The binder covers a helical stretch of the target carrying both acidic and basic side chains, along with the end of a strand and a loop rich in proline and glutamate. The target is a YCII-related domain-containing protein from Actinomycetes, and the binder is a nanobody. All structures and outcomes here come from prediction rather than measurement.

Target sequence: MATFAVTYTYSDATTAGRDEHRPRHVEFLKSVFEEGLLVKSGPFGPEEAPGALLIIKGENKVEVETLMNRDPFHQNNLIDQREIRQWNIFFGADQN

Starting nanobody, numbered sequentially along the chain: QVQLVETGGGLVQPGGSLRLSCAASGFTFAYHSMGWARQVPGKGLEWVSYIFFFGYAYYQDSVKGRFTISRDNAKSTVYLQMNSLKPEDTAVYYCATYRLYGGGKLKMTSWGQGTQVTVSS

Structure prediction before any mutation:
């Protein structure tokens, strides 16, 4: 199973919509975490351009794309850009 | 509908402490970011502290090290622990919900009726 860096870029235009859908977004992330596929996630800091980083396990990029299409933020068109890139851990690979 | 009810204000001597509480209802508290603002007599409303739904917190410079914001999602309550209080902290304190925009811009979206804090000899 490989590890993927998923990055979200948001615009200010979707801030209210993201706030409205956040409960269901967090429910989705919790389900992915309980399946053992979400390693870590969180929004970028308040002074950054709005966005988030999610570290996801999957067999390949297509599987991760299919999984992340279930995110209510994606389903409600609240993500301006989503990038999914395989991420090879050099430091910290033996930490949970 | 969103309701925010502040309690815990009062009269305290300089150097004293107070803990403000804000009971929230009408929304999913655990997934909303919260904060405190204050209305200083003769001045406009100013932001005091902000806490993300995941617990990360910000403070205005004048209160850093003296005030601590926290939240209890099980009780739908946000707190402001105020230590080492000064006369300039005298204000009506409002609990509020916020939206965070790019560049660190905060916009208050809902607020309570406020609780008076008076720091005086």
């Amino acid at each position: 199973m490989a590890t993927f860096a998923v990055t979200y870029t948001y615009s200010d235009a979707t801030t209210a919509g993201r706030d409205e859908h956040r409960p269901r977004h967090v429910e989705f992330l919790k389900s992915v975490f309980e399946e053992g596929l979400l390693v870590k996630s969180g929004p970028f800091g308040p002074e950054e351009a709005p966005g988030a980083l999610l570290i996801i396990k999957g067999e390949n990029k297509v599987e991760v794309e299919t999984l992340m299409n279930r995110d209510p933020f994606h389903q409600n068109n609240l993500i301006d850009q989503r990038e999914i890139r395989q991420w090879n851990i050099f430091f910290g690979a033996d930490q949970n | 509908q969103v309701q925010l009810v502040e309690t815990g204000g009062g009269l305290v001597q300089p150097g004293g402490s107070l803990r403000l509480s804000c009971a929230a209802s009408g929304f999913t508290f655990a997934y909303h970011s919260m904060g405190w603002a204050r209305q200083v007599p003769g001045k406009g409303l100013e932001w005091v502290s902000y806490i993300f739904f995941f617990g990360y917190a910000y403070y205005q410079d004048s209160v850093k090290g003296r005030f601590t914001i926290s939240r209890d999602n099980a009780k739908s309550t946000v707190y402001l622990q105020m230590n080492s209080l000064k006369p300039e902290d005298t204000a009506v304190y409002y609990c509020a919900t916020y939206r965070l925009y790019g560049g660190g811009k905060l916009k208050m979206t809902s607020w309570g009726q406020g609780t008076q804090v008076t720091v005086s000899s």

At the outset, the nanobody's first binding loop, CDR1, lies against target Arg22, Pro23 and Val26. CDR2 meets target Arg22, Pro43 and Pro46, while CDR3 spans the helical patch from Asp12 to Asp19 and reaches Pro46. Each design adds swaps to the best so far, called the working design.

## Design 1: Positions 31, 101 and 104

Tyr31 to Leu, Tyr101 to Ser and Gly104 to Arg together impair predicted binding. The original tyrosines rest on the target's helical surface, and Gly104 makes a backbone hydrogen bond to target Pro46. Smaller side chains may cover that surface less well, but the variant cannot be placed reliably, so the cause stays open.

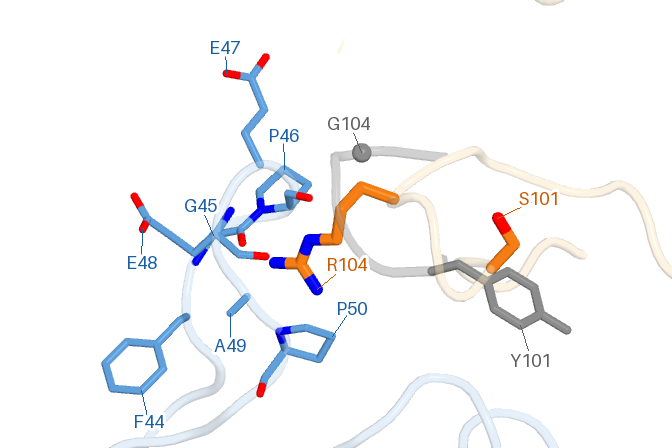
Gly104 to Arg and Tyr101 to Ser, overlaid on the earlier pose, with old side chains gray, new ones orange and target Phe44 through Pro50 blue. In every panel, a dashed line is a polar contact in that particular model; some don't hold up in repeat predictions, and the text doesn't count them.

## Design 2: Position 53

With Phe53 to Ala in CDR2, the binder's hold is expected to loosen. The ring lies against target Arg22, a pairing that suits arginine's flat, charged end. No dependable pose emerges for the variant, but alanine is probably too short to replace that contact.

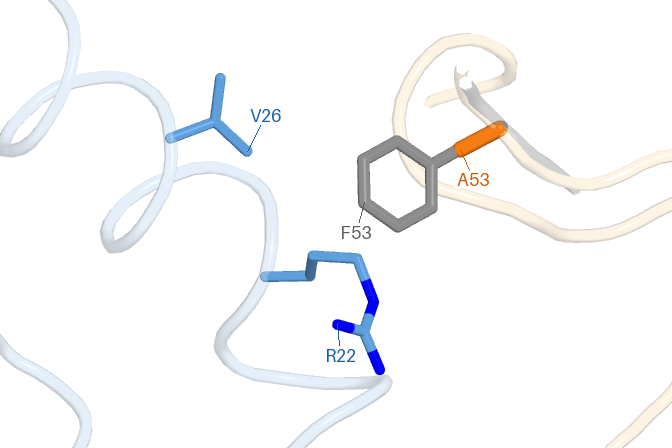
Phe53 to Ala, overlaid on the earlier pose beside target Arg22 and Val26.

## Design 3: Positions 32, 53, 58 and 99

The variant with His32 to Lys, Phe53 to Gln, Tyr58 to Phe and Arg99 to Lys loses predicted affinity. The swaps remove the ring on target Arg22, alter the one on Pro46 and shorten the salt-bridge partner of Asp19, which binder His32 also grazes. The new contacts are uncertain, and no single swap can be blamed.

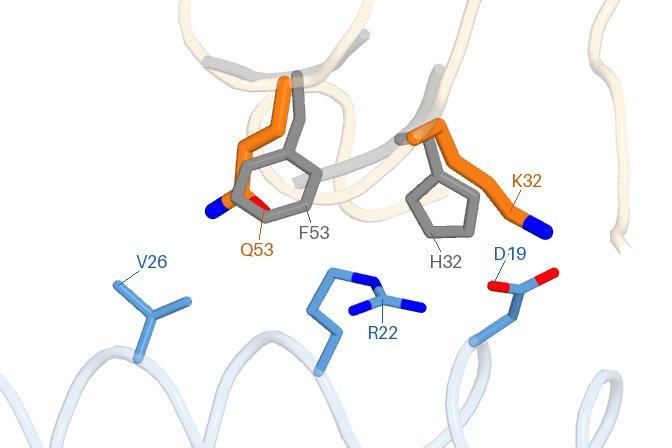
Phe53 to Gln and His32 to Lys, overlaid on the earlier pose near target Asp19, Arg22 and Val26.

## Design 4: Positions 31, 58, 99 and 101

Tyr31 to Glu, Tyr58 to His, Arg99 to Trp and Tyr101 to Trp are predicted to leave a poorer binder. Arg99 normally lies along target Thr15 and Ala16 and pairs with Asp19. Tryptophan cannot supply that charge, which may contribute, although the variant has no trustworthy pose to inspect.

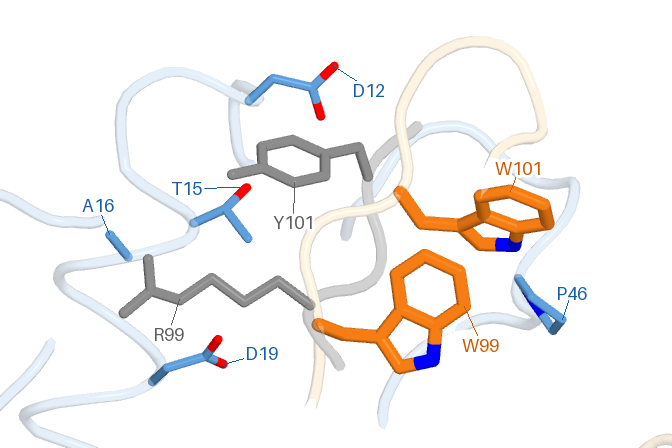
Arg99 to Trp and Tyr101 to Trp, overlaid on the earlier pose by target Asp12, Thr15, Ala16 and Asp19.

## Design 5: Position 103

For Gly103 to Arg in CDR3, the computed verdict is favorable. Glycine only brushes the target's loop, whereas arginine forms backbone-to-backbone hydrogen bonds with Pro46 and Glu48 and rests against Ala49 and Pro50. Target Asp12 also trades a hydrogen bond from binder Gly102 for a salt bridge with Lys105. The benefit seems to come from a closer fit between the loops. This becomes the working design.

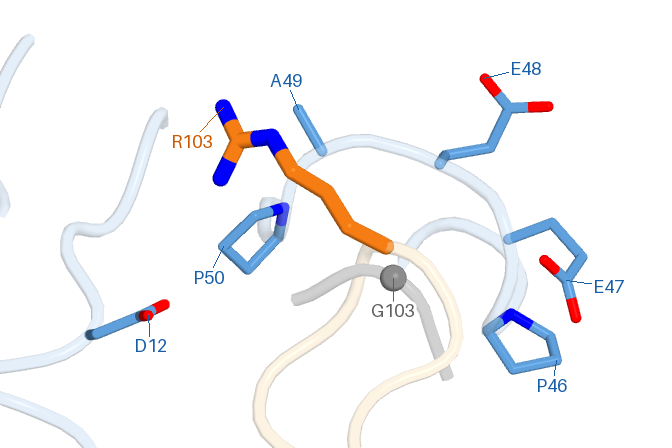
Gly103 to Arg with target Asp12 and Pro46 through Pro50.

## Design 6: Positions 100 and 101

With Leu100 to Tyr and Tyr101 to Glu, the modelled complex is far less tight than the working design. Beforehand, Leu100 skims target Thr15, and Tyr101 covers Asp12 and Thr15. Putting an acid beside Asp12 could cause repulsion, but the variant's placement is too uncertain to tell.

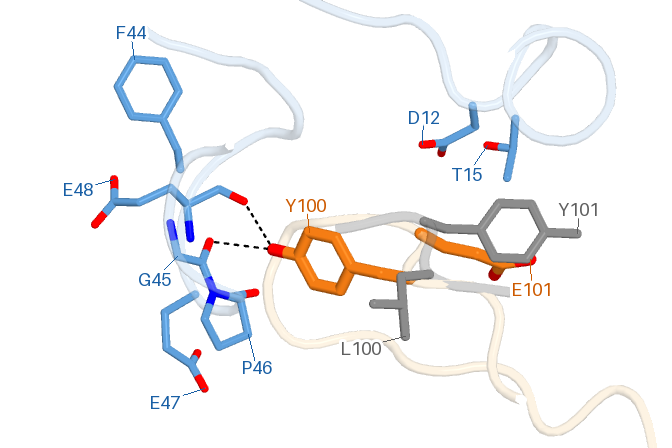
Leu100 to Tyr and Tyr101 to Glu with target Asp12, Thr15 and Phe44 through Glu48.

## Design 7: Positions 58 and 103

Tyr58 to Arg with Arg103 to Ile severely impairs predicted binding. Both original residues hold the target's loop, Tyr58 at Pro46 and Arg103 from there to Pro50. Disturbing both may release it, though no reliable structure shows this.

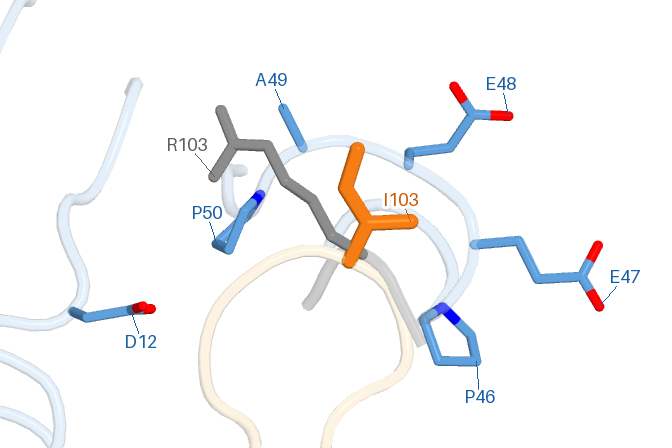
Arg103 to Ile with target Asp12 and Pro46 through Pro50.

## Design 8: Positions 56, 98, 107 and 109

Given Tyr56 to Phe, Tyr98 to Phe, Lys107 to Glu and Thr109 to Leu, the hold is expected to tighten. None of these CDR2 and CDR3 positions touches the target consistently, before or after, so contacts do not explain the gain. All four swaps carry forward.

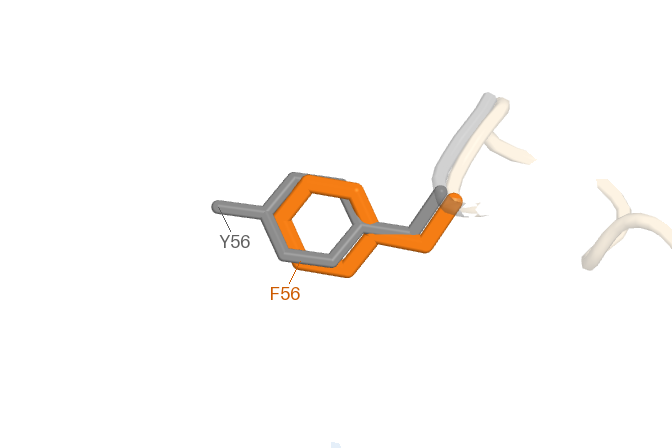
Tyr56 to Phe, with no target residue near enough to draw.

## Design 9: Position 100

The Leu100 to Ile variant gains predicted affinity. Leucine only grazes target Thr15, while isoleucine settles against Pro46. Branching closer to the backbone may present the same hydrophobic bulk to the proline ring more effectively. The swap is kept.

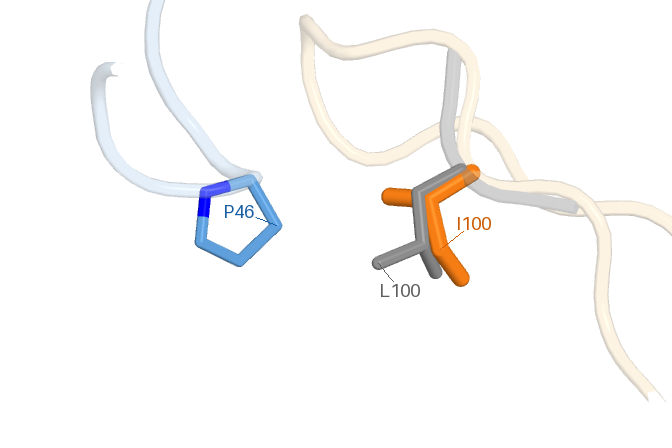
Leu100 to Ile beside target Pro46.

## Design 10: Position 58

Tyr58 to Gln in CDR2 is predicted to make a poorer binder than the working design. Both side chains touch target Pro46, so contact alone is not enough. Tyrosine's electron-rich face plausibly suits proline better than a flexible amide does.

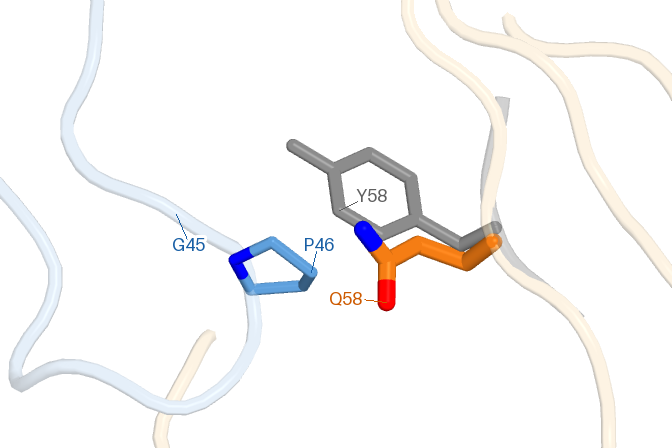
Tyr58 to Gln beside target Gly45 and Pro46.

## Design 11: Positions 53, 54, 103 and 104

The prediction for Phe53 to Trp, Phe54 to Tyr, Arg103 to Gln and Gly104 to Arg is unfavorable. The aromatics keep their target partners, Arg22 and Val26 for position 53 and Pro43 for 54. Gln103 retains the bond to target Pro46 but lets go of Glu48, Ala49 and Pro50. That loss may outweigh a new salt bridge from Arg104 to target Glu47.

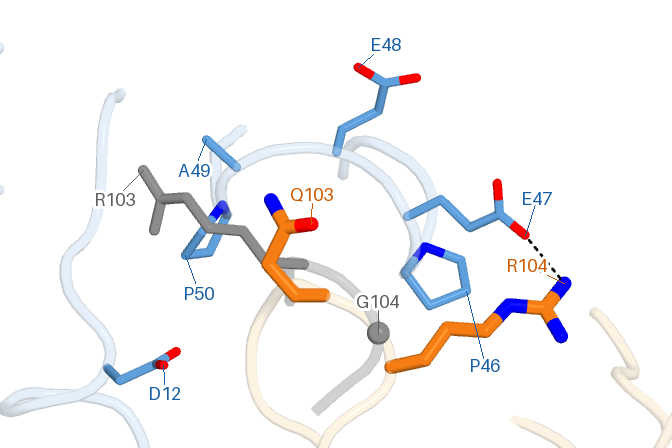
Arg103 to Gln and Gly104 to Arg with target Asp12 and Pro46 through Pro50.

## Design 12: Positions 33 and 105

Ser33 to His and Lys105 to Arg give a tighter modelled complex. In CDR1, histidine just reaches target Arg22, where serine has no lasting contact. Arg105 preserves the salt bridge to target Asp12, perhaps with better geometry. Either could be responsible, and both join the working design.

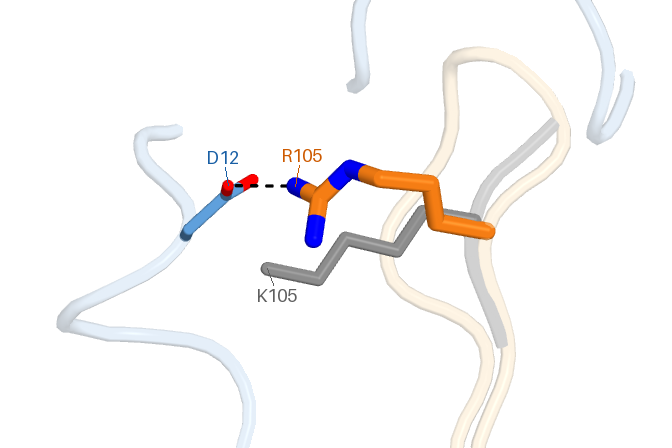
Lys105 to Arg beside target Asp12.

## Design 13: Positions 52, 58, 102 and 104

Phe52 to Leu, Tyr58 to Thr, Gly102 to Arg and Gly104 to Asp sharply impair computed binding. Target Pro46 loses packing from binder positions 50 and 52, most of its contact with 58, and the backbone bond from 104. Binder Arg103 also slips off target Glu48 and Ala49. New contacts, including a salt bridge from Arg102 to target Asp12, apparently cannot offset the disruption.

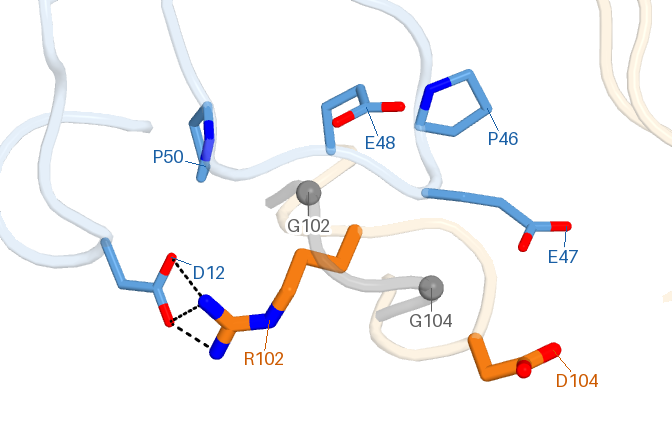
Gly102 to Arg and Gly104 to Asp with target Asp12, Pro46, Glu47, Glu48 and Pro50.

## Design 14: Positions 28, 32 and 52

With Thr28 to Asp, His32 to Ser and Phe52 to Leu, the predicted hold tightens. Position 28, by now out of steady contact, gains a light touch on target Pro23. Position 32 stays clear, and 52 gives up target Pro46. The benefit may be indirect: binder Tyr31 and His33 gain hydrogen bonds to target Arg22, and Ile100 regains its contact with Pro46. All three swaps stay.

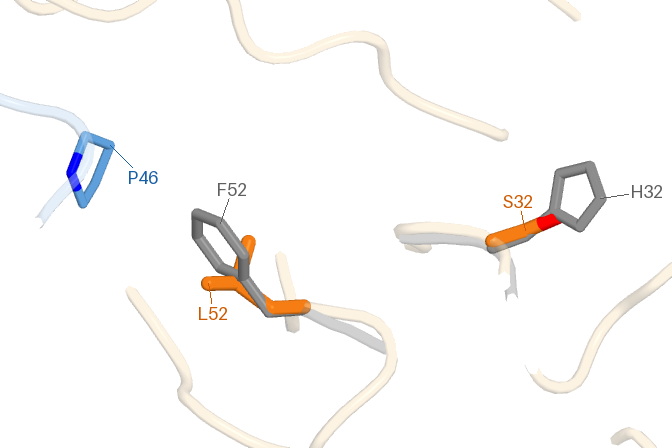
Phe52 to Leu and His32 to Ser with target Pro46.

## Design 15: Position 31

The Tyr31 to Phe variant roughly keeps its predicted affinity. The ring still covers target Arg22, Pro23 and Val26, although the hydrogen bonds from binder positions 31 and 33 to Arg22 disappear. This suggests that packing matters more here than those bonds. The working design retains tyrosine.

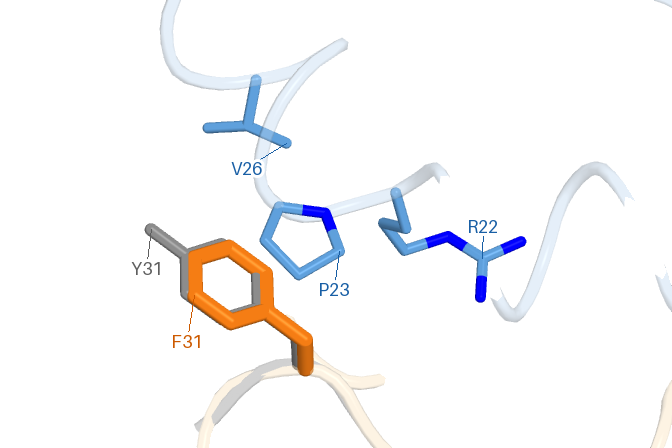
Tyr31 to Phe beside target Arg22, Pro23 and Val26.

## Design 16: Position 58

Tyr58 to Phe is predicted to leave the binder weaker. Either ring sits against target Pro46, so the contacts offer no explanation. Since glutamine also falls short, the position seems to need ring and hydroxyl together.

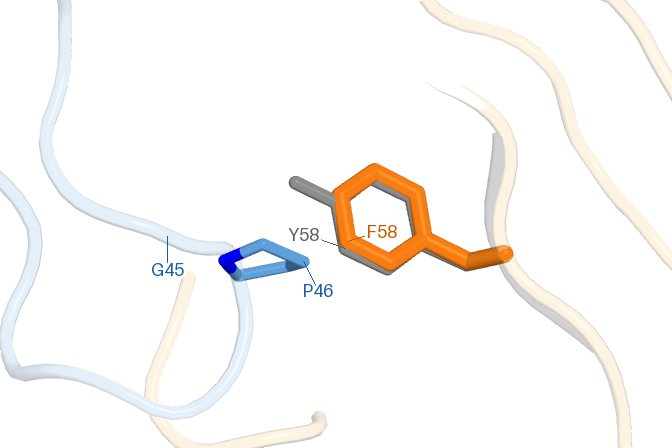
Tyr58 to Phe beside target Gly45 and Pro46.

## Design 17: Positions 31 and 58

For Tyr31 to Leu with Tyr58 to Lys, the computed verdict is strongly unfavorable. Leu31 keeps only target Pro23, while binder His33 loses its bond to Arg22 and Phe53 leaves Val26. Lys58 abandons target Pro46 for a salt bridge with Glu47. A charge pair appears to be a poor trade for the aromatic packing.

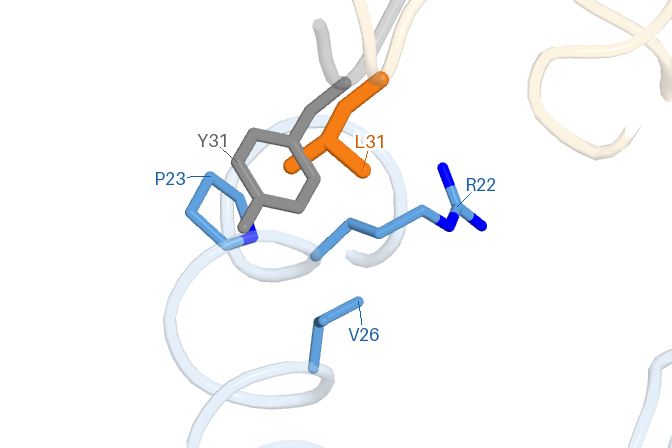
Tyr31 to Leu beside target Arg22, Pro23 and Val26.

## Design 18: Positions 58, 101 and 104

With Tyr58 to Met, Tyr101 to Trp and Gly104 to Leu, the modelled complex binds far less tightly. All three positions keep their partners, and Leu104 adds packing against target Pro46 and Glu47. Binder Ile100 leaves Pro46 as Phe56 arrives. These shifts hardly explain so large a drop, though losing Tyr58 probably contributes.

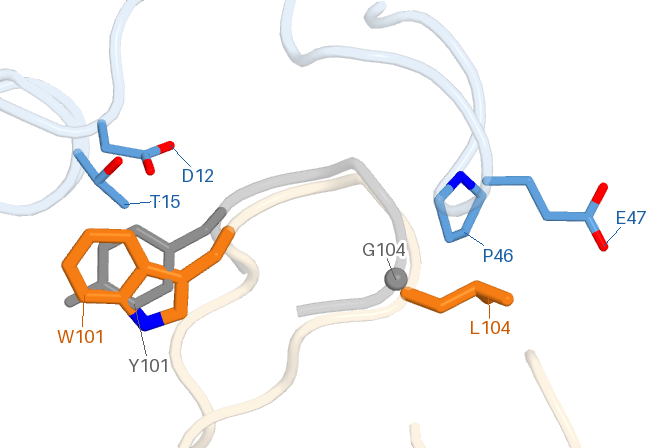
Tyr101 to Trp and Gly104 to Leu with target Asp12, Thr15, Pro46 and Glu47.

## What this target wants

The best overall is design 14, with a confidently modelled interface and far better predicted binding than the start. It accumulates the swaps from designs 5, 8, 9, 12 and 14.

Final sequence: QVQLVETGGGLVQPGGSLRLSCAASGFDFAYSHMGWARQVPGKGLEWVSYILFFGFAYYQDSVKGRFTISRDNAKSTVYLQMNSLKPEDTAVYYCATFRIYGRGRLEMLSWGQGTQVTVSS

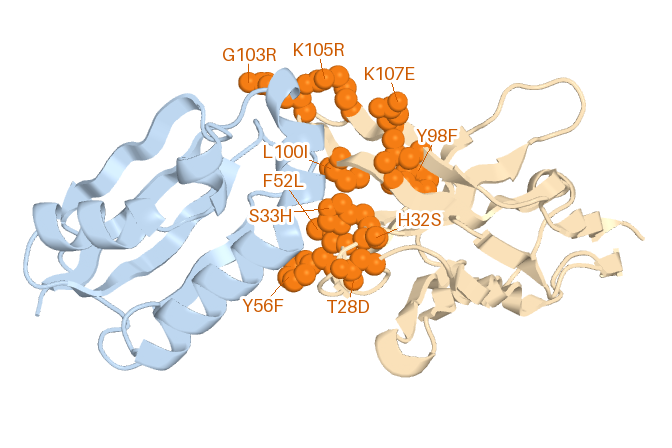
The final complex, with the target pale blue, the binder pale orange and side chains that differ from the start as orange spheres.

The predictions favor surrounding target Pro46 with aromatic and hydrophobic side chains: binder Tyr50, Tyr58 and Ile100, with Phe54 on nearby Pro43. Tyrosine beats both phenylalanine and glutamine at 58, and isoleucine beats leucine at 100. Binder Arg103 and Gly104 secure the same loop through backbone hydrogen bonds.

On the helical surface, they favor aromatic rings at binder positions 31 and 53, over target Arg22 to Val26, with the hydroxyl at 31 optional. Binder Tyr101 covers target Asp12 and Thr15, while Arg99 and Arg105 pair with Asp19 and Asp12, though none of these three is tested alone.

The predictions discourage replacing Tyr58, stripping the ring from Phe53, or trading packing and backbone bonds for new salt bridges. Every design that replaces Tyr101, Arg103 or Gly104 also fares worse, always alongside other swaps.